# Substitutions in a minibinder against a DUF1508 domain

A target tryptophan, set in a β-strand between a lysine and a serine, is the most distinctive residue of the site studied here. The target is a DUF1508 domain-containing protein from Alphaproteobacteria, and the binder is a helical minibinder of 81 residues. All structures and binding effects are computed, and none has been measured.

Target sequence: MKHRDIEYTLVQGVGRHIWKWSVVLDGSPSATGQTMTKAEAVSEAERAIDRALALKKIRLVSPKAEGSGKGTS

Starting binder: SLRKKILKIMSSKEFKKFSPSDQSIILSVYFNLYEDVQDGMSAKELRKAFRRYLKSVEDDTSKKARRFLRKLAIRLIKENQ

The predicted pose of the binder on its target:
């Protein structure tokens, strides 16, 4: 399954209300989670992808000091 | 260790021939089964879990990728008996 061109995978776990999601970046699971429903797993995986893409877009705009972003943050 | 097993899978000639999508699914399913092994599941329970994982991804993966996963699963379960 894909969200914004990033692959994520859902599997149903052994328990009746276990859904596992994973996002693989650079050949390893970079974010994972577990939920009670498939719909929750999709939502969490998509949020994890959005979060990962947002961090990638920041690049070097914010140096080591988090409070000194673009302009005056 | 999981990291060593993942690196060995990624370096294999057969794995490198799969599409990026198939590669991602292979690693994800393997990771989930590895966690179940670490959680102490019996061989019977591991085989049941693996069948459920394959069913979950069957519409998104090639038959060759699922066959490769079966080989990995058999080895992983056997090594932990």
């Amino acid at each position: 399954m894909k969200h914004r061109d990033i692959e994520y995978t859902l599997v149903q776990g052994v328990g009746r209300h276990i859904w596992k999601w994973s996002v693989v970046l650079d050949g390893s699971p970079s974010a994972t989670g577990q939920t009670m429903t498939k719909a929750e797993a999709v939502s969490e995986a998509e949020r994890a992808i959005d979060r990962a893409l947002a961090l990638k877009k920041i690049r070097l705009v914010s140096p080591k000091a988090e409070g000194s972003g673009k302009g005056t943050s | 260790s999981l990291r060593k097993k993942i690196l060995k899978i990624m370096s294999s000639k057969e794995f490198k021939k799969f599409s990026p999508s198939d590669q991602s699914i292979i690693l994800s399913v393997y990771f989930n089964l590895y966690e179940d092994v670490q959680d102490g599941m019996s061989a019977k329970e591991l085989r049941k879990a693996f069948r459920r994982y394959l069913k979950s991804v069957e519409d998104d993966t090639s038959k060759k990728a699922r066959r490769f996963l079966r080989k990995l699963a058999i080895r992983l379960i056997k090594e932990n008996q």

Binder helix 3 lies across the target's strands, helix 4 meets target V11 and Q12, and helix 1 reaches the loop at target G27. Each variant is made from, and compared with, the best design so far, called the incumbent. Residues belong to the binder unless marked as the target's.

1. L27G, E35K and S56E are combined. L27 rests against target G27, E35 grazes target K20, and S56 contacts target V11 while hydrogen-bonding to the backbone of target Q12. In the prediction, the set appears to impair binding, and it is dropped. The variant has no reliable placement on the target. Glycine may loosen helix 3, lysine may repel target K20, and glutamate may be too long for the serine's site, but these effects cannot be separated.

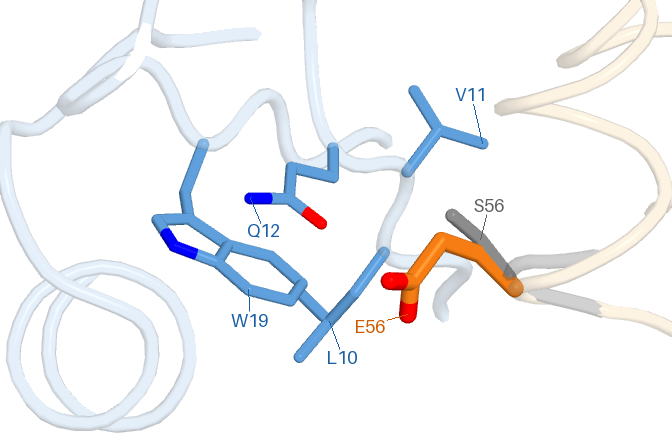
S56E near target L10, V11, Q12 and W19, overlaid on the earlier design's pose, with the old side chain gray, the new one orange and target residues blue. The close-ups each come from a single predicted structure, whose polar contacts are dashed; the description keeps to bonds found in a majority of the models.

2. S24A removes the hydroxyl from a helix 3 residue lying against target E7. Its predicted effect is to leave binding about as it was, and the incumbent stands. Alanine keeps that contact and adds target V24, while R52 loses its contact with target Q12. The hydroxyl seems dispensable.

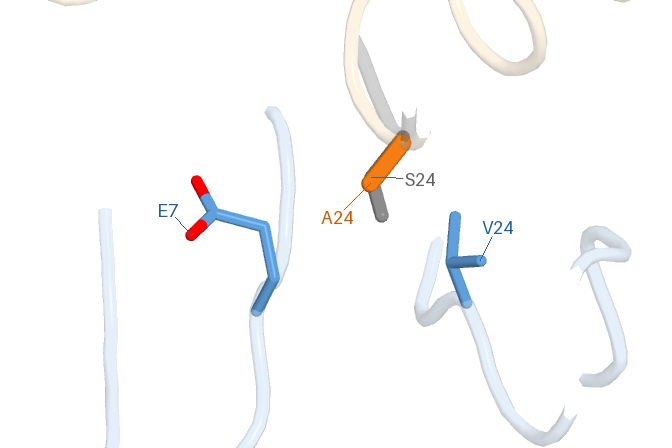
S24A with target E7 and V24.

3. The next variant carries S21H, V29Y and A49G. S21 hydrogen-bonds to target E7, while V29 and A49 only brush target V11 and V14, respectively. This variant is predicted to be a worse binder than the incumbent and is set aside. Its position on the target is uncertain. Two larger side chains on helix 3 could crowd the strands, although no single substitution can be blamed.

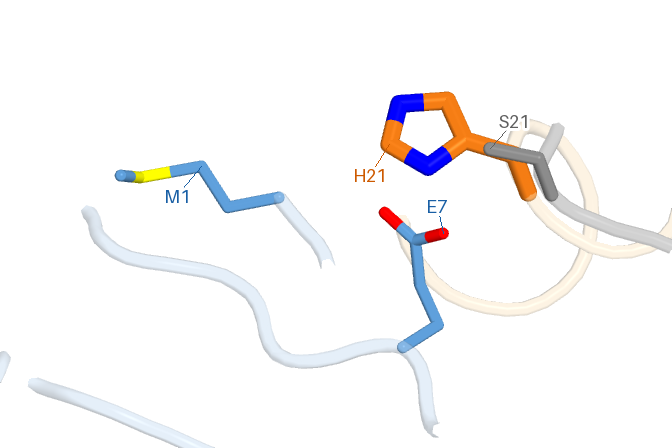
S21H near target M1 and E7, overlaid on the earlier design's pose.

4. L27M and R52K accompany A49G. L27 lies against target G27, R52 against target Q12, and A49 at the fringe of target V14. Together they leave computed binding essentially as is, and none is kept. M27 and K52 make only glancing contacts, G49 stays marginal, and N32 now meets target K20. Since A49G is tolerated here, the helix 3 changes become the likelier cause of the loss in variant 3.

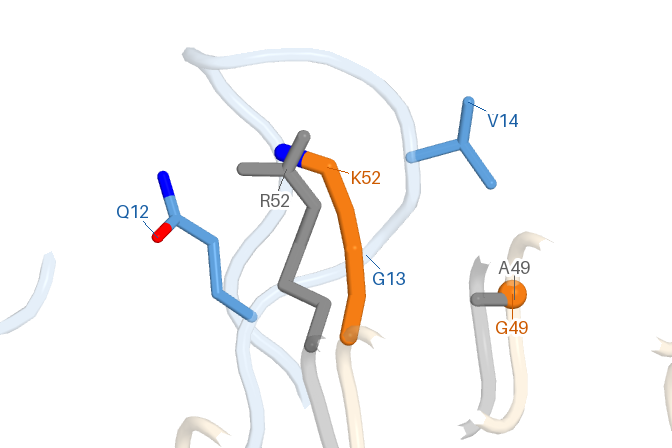
R52K and A49G with target Q12, G13 and V14.

5. K48R replaces a helix 4 lysine that has no persistent target contact. It appears to have little effect on predicted binding and is not adopted. The arginine reaches target V14, R52 shifts from target Q12 to V14, and N32 and Y53 engage target K20. These added contacts do not explain the unchanged outcome.

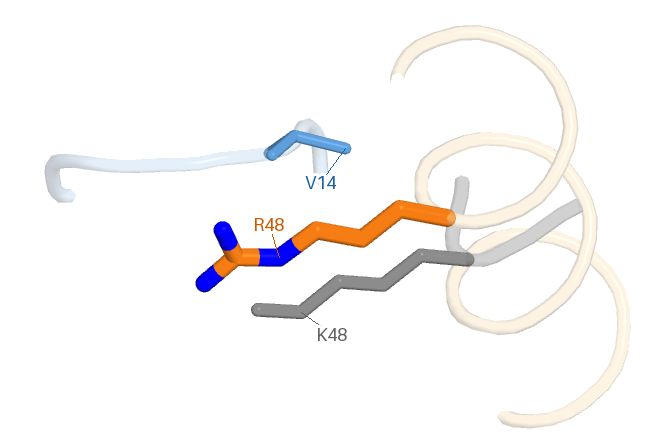
K48R with target V14.

6. F18L, F31Y and D60E are introduced together. F18 sits in a loop without steady target contact, F31 lies on target P29 and T32, and D60, also in a loop, skims target M1. The modelled effect is to boost binding, and the variant becomes the incumbent. L18 remains off the interface, and Y31 keeps target P29 but loosens from T32. The longer E60 lies against target M1 and hydrogen-bonds to its backbone, although it also approaches the like-charged target E7. The gain belongs to the set as a whole.

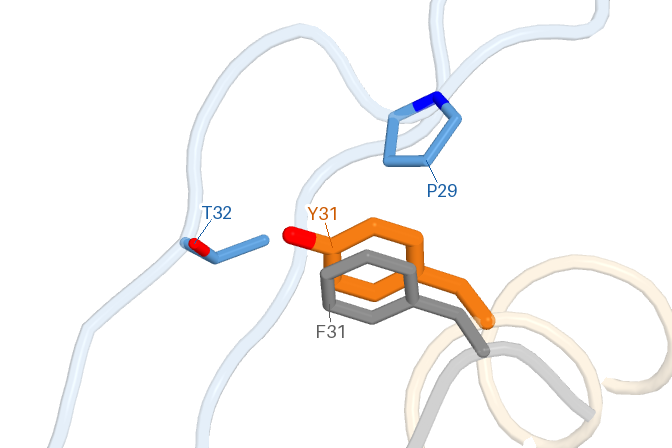
F31Y with target P29 and T32.

7. S28A alters a helix 3 serine that sits against target T9 and hydrogen-bonds to both target T9 and S22. The variant is predicted to be a far worse binder than the incumbent and is discarded. No dependable pose emerges. Because alanine differs only by the missing hydroxyl, the hydrogen bonds to these two strand residues probably anchor the helix.

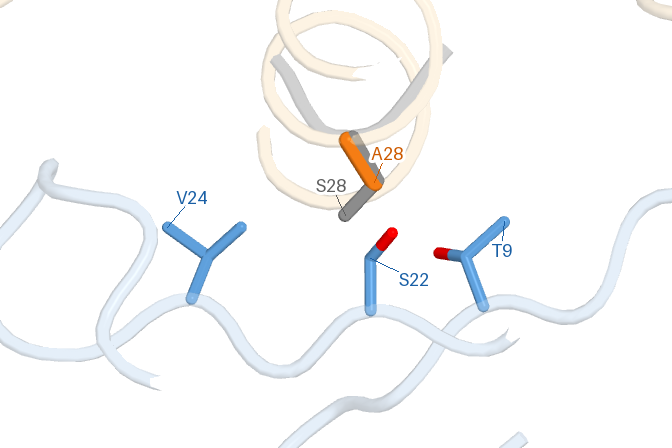
S28A with target T9, S22 and V24.

8. N32F replaces a helix 3 asparagine that hydrogen-bonds to target K20. This substitution greatly strengthens predicted binding and is carried forward. The ring settles against target V11, K20, W21 and S22, while Y53 gains target Q12 and S21 loses its bond to target E7. Covering this stretch of sheet, including the valine and probably the lysine's nonpolar stem, seems worth much more than the polar contacts surrendered.

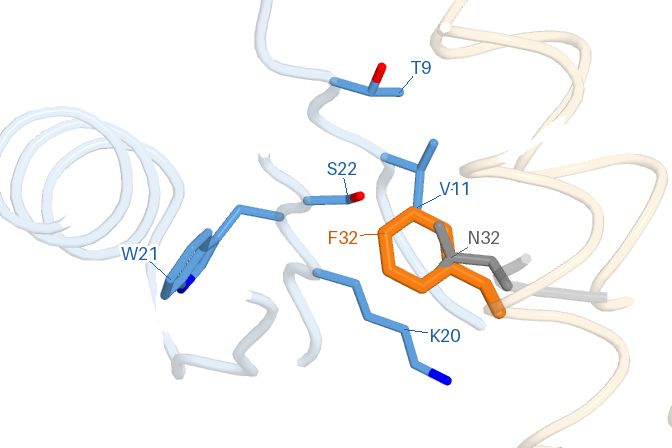
N32F with target T9, V11, K20, W21 and S22.

9. L27I, S56E and V57A are combined. L27 contacts target G27, S56 contacts target V11 and bonds to the target Q12 backbone, and V57 lightly touches target T9, L10 and V11. The set appears to impair modelled binding severely, so the incumbent remains. I27 shifts to target V24 and P29, E56 keeps target V11 without the backbone bond, and A57 loses steady contact. Y53 also loses target Q12 and its bond to target K20, despite new contacts elsewhere. S56E occurs in variant 1 as well, which makes it a suspect, but it is never tested alone.

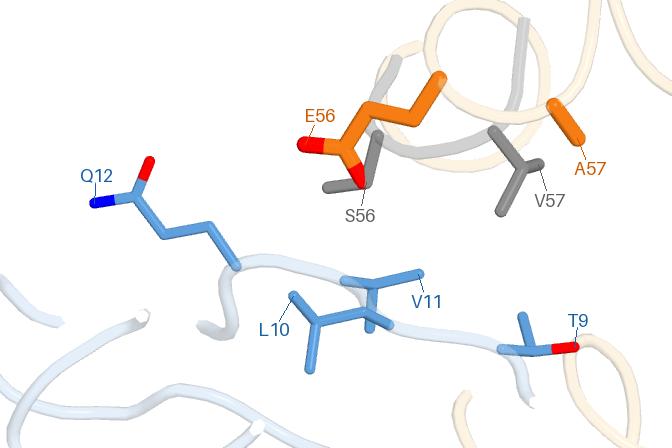
S56E and V57A with target T9, L10, V11 and Q12.

10. M10R changes the helix 1 methionine that rests on target G27. Its predicted effect is to improve binding, and the variant becomes the incumbent. Arginine preserves the contact and adds a hydrogen bond to the backbone of target G27. A glycine in a loop offers mainly backbone, so a long hydrogen-bond donor plausibly suits it better than methionine does.

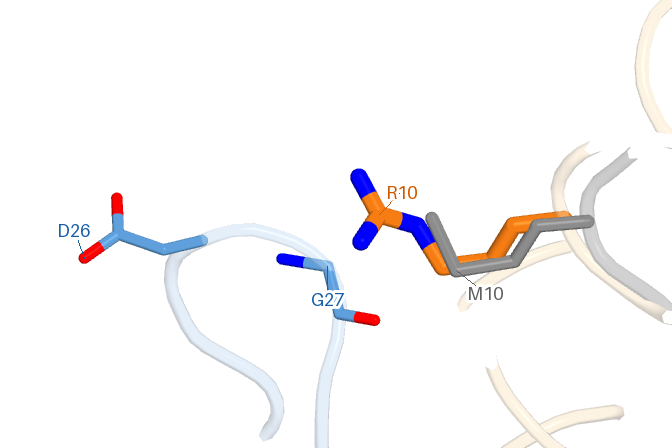
M10R with target D26 and G27.

11. This variant carries S28A, D36Y and R52E. S28 bonds to target T9 and S22, D36 forms a salt bridge with target K20, and R52 now bonds to the backbone of target G13. It is computed to be a much poorer binder than the incumbent and is dropped. A28 touches target T9 without either bond, Y36 trades the salt bridge for a hydrogen bond and packing, and E52 only grazes target Q12. Given variant 7, S28A could account for the loss, leaving the other two substitutions unresolved.

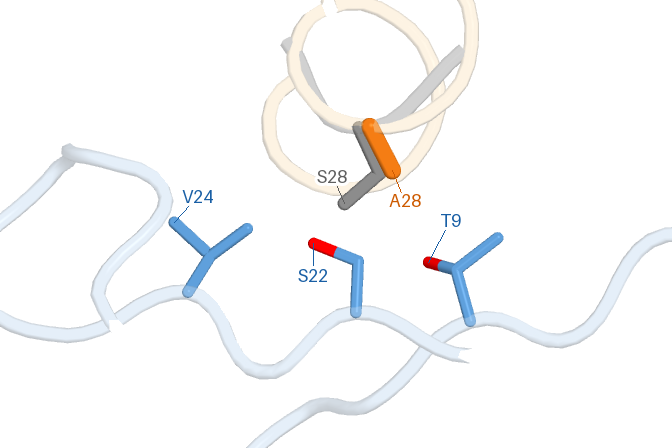
S28A with target T9, S22 and V24.

12. R52H replaces the helix 4 arginine bonded to the backbone of target G13. It leaves predicted binding much as it is, and R52 stays. Histidine makes a bond to the same backbone and lies against target G13 and V14. Arginine's length and full charge are apparently unnecessary here.

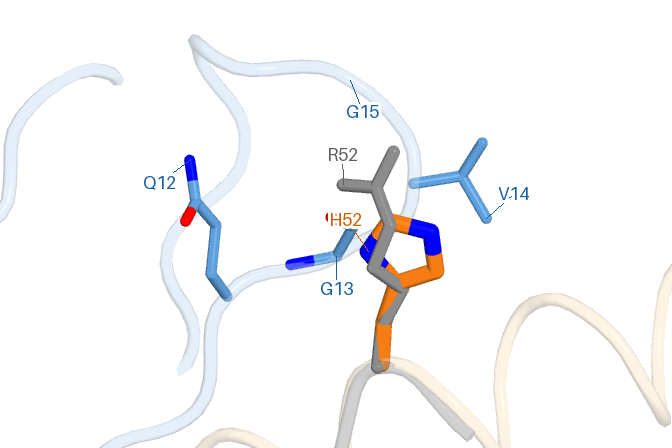
R52H with target Q12, G13, V14 and G15.

13. E60L substitutes the loop glutamate that bonds to the backbone of target M1. It appears to make little difference to computed binding and is not retained. Leucine has no lasting target contact, while L27 regains target G27. The bond to the target's terminus may be worth little, or its loss may be offset by removing a charge near target E7.

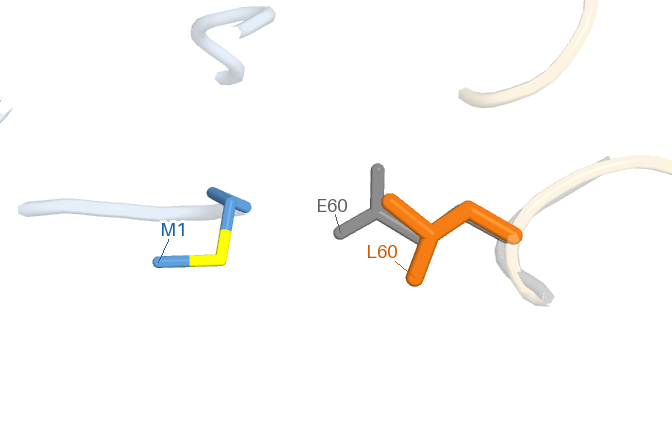
E60L with target M1.

14. F32Y adds a hydroxyl to the ring lying on target V11, K20, W21 and S22. The predicted effect is to reduce binding sharply, and F32 is kept. Tyrosine touches the same residues and even bonds to the backbone of target S22, while R52 gains target V14 and Y53 loses its packing against target K20. The contacts alone do not explain so large a loss. Burying the hydroxyl may cost more than its bond returns, or may displace the ring.

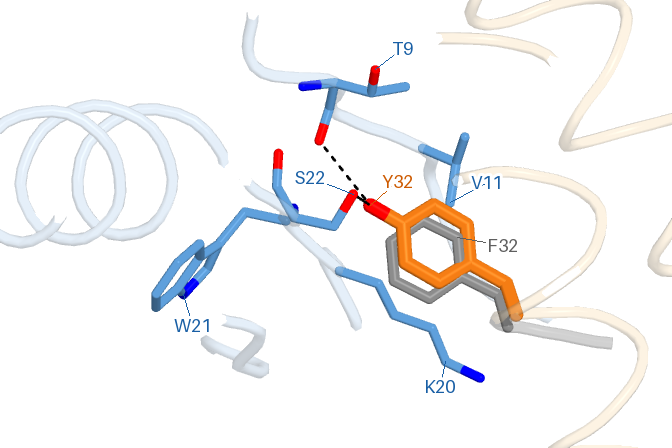
F32Y with target T9, V11, K20, W21 and S22.

15. A49I enlarges the helix 4 alanine at the fringe of target V14. The variant is predicted to be about as good a binder as the incumbent, which stands. Isoleucine contacts target G13 and V14, and S21 and R52 recover target E7 and Q12, respectively. However, K48 loses target V14, Y53 loses target Q12, and Y31 loses a hydrogen bond it has by now formed with target T32. The extra bulk seems mainly to redistribute contacts.

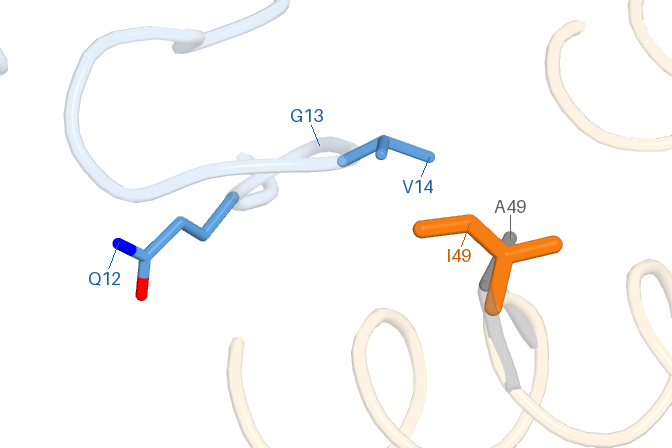
A49I with target Q12, G13 and V14.

16. S28P replaces the serine bonded to target T9 and S22. This substitution greatly weakens modelled binding and is discarded. Proline touches target T9, S22 and V24 but forms neither hydrogen bond, and L27 and Y53 lose packing against target V24 and K20, respectively. As with alanine, the missing hydroxyl is the likely cause, and proline may also distort helix 3.

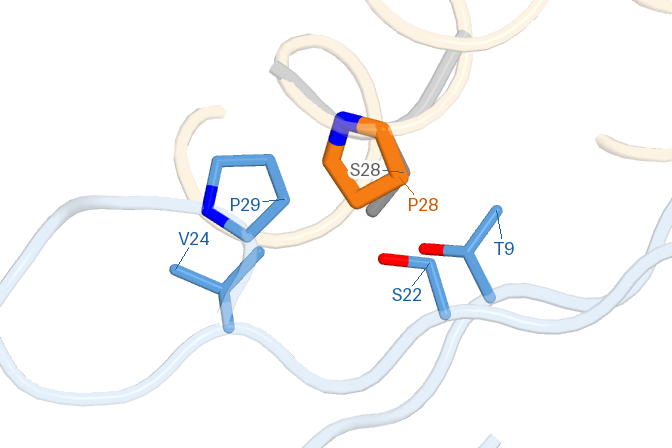
S28P with target T9, S22, V24 and P29.

The best design overall is variant 10, which carries M10R, F18L, F31Y, N32F and D60E. It is predicted to bind far better than the starting design, with a confidently modelled interface.

Final binder: SLRKKILKIRSSKEFKKLSPSDQSIILSVYYFLYEDVQDGMSAKELRKAFRRYLKSVEDETSKKARRFLRKLAIRLIKENQ

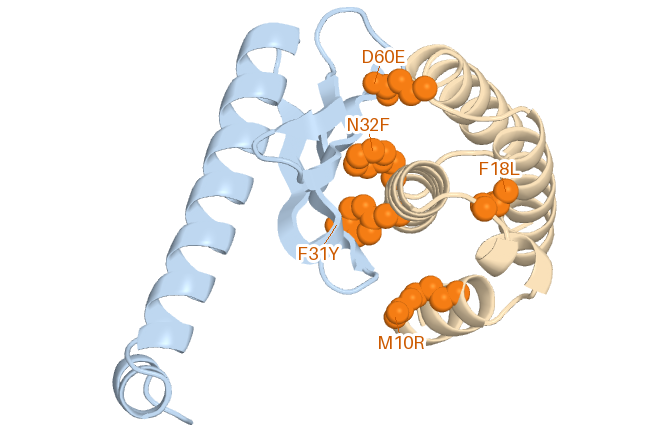
The final complex, with the target pale blue, the binder pale orange and the side chains that differ from the start as orange spheres.

The predictions favor an interface built on two helix 3 positions. Position 28 calls for serine, whose hydroxyl bonds to target T9 and S22. Position 32 calls for a nonpolar aromatic ring over target V11, K20, W21 and S22, with phenylalanine far ahead of both asparagine and tyrosine. At position 10, they favor a long donor such as arginine that reaches the backbone of target G27.

Around this core, Y31 covers target P29 and T32, D36 and Y53 hold target K20, and S56 bonds to the target Q12 backbone. Keeping these is prudent, although none is tested in isolation. Positions 24, 48, 49, 52 and 60 each tolerate a single substitution without predicted gain. The clearest things to avoid are removing the hydroxyl at position 28 and adding one to the ring at position 32. Glutamate at position 56 and added bulk at positions 21 and 29 are also suspect, on the weaker evidence of combined substitutions.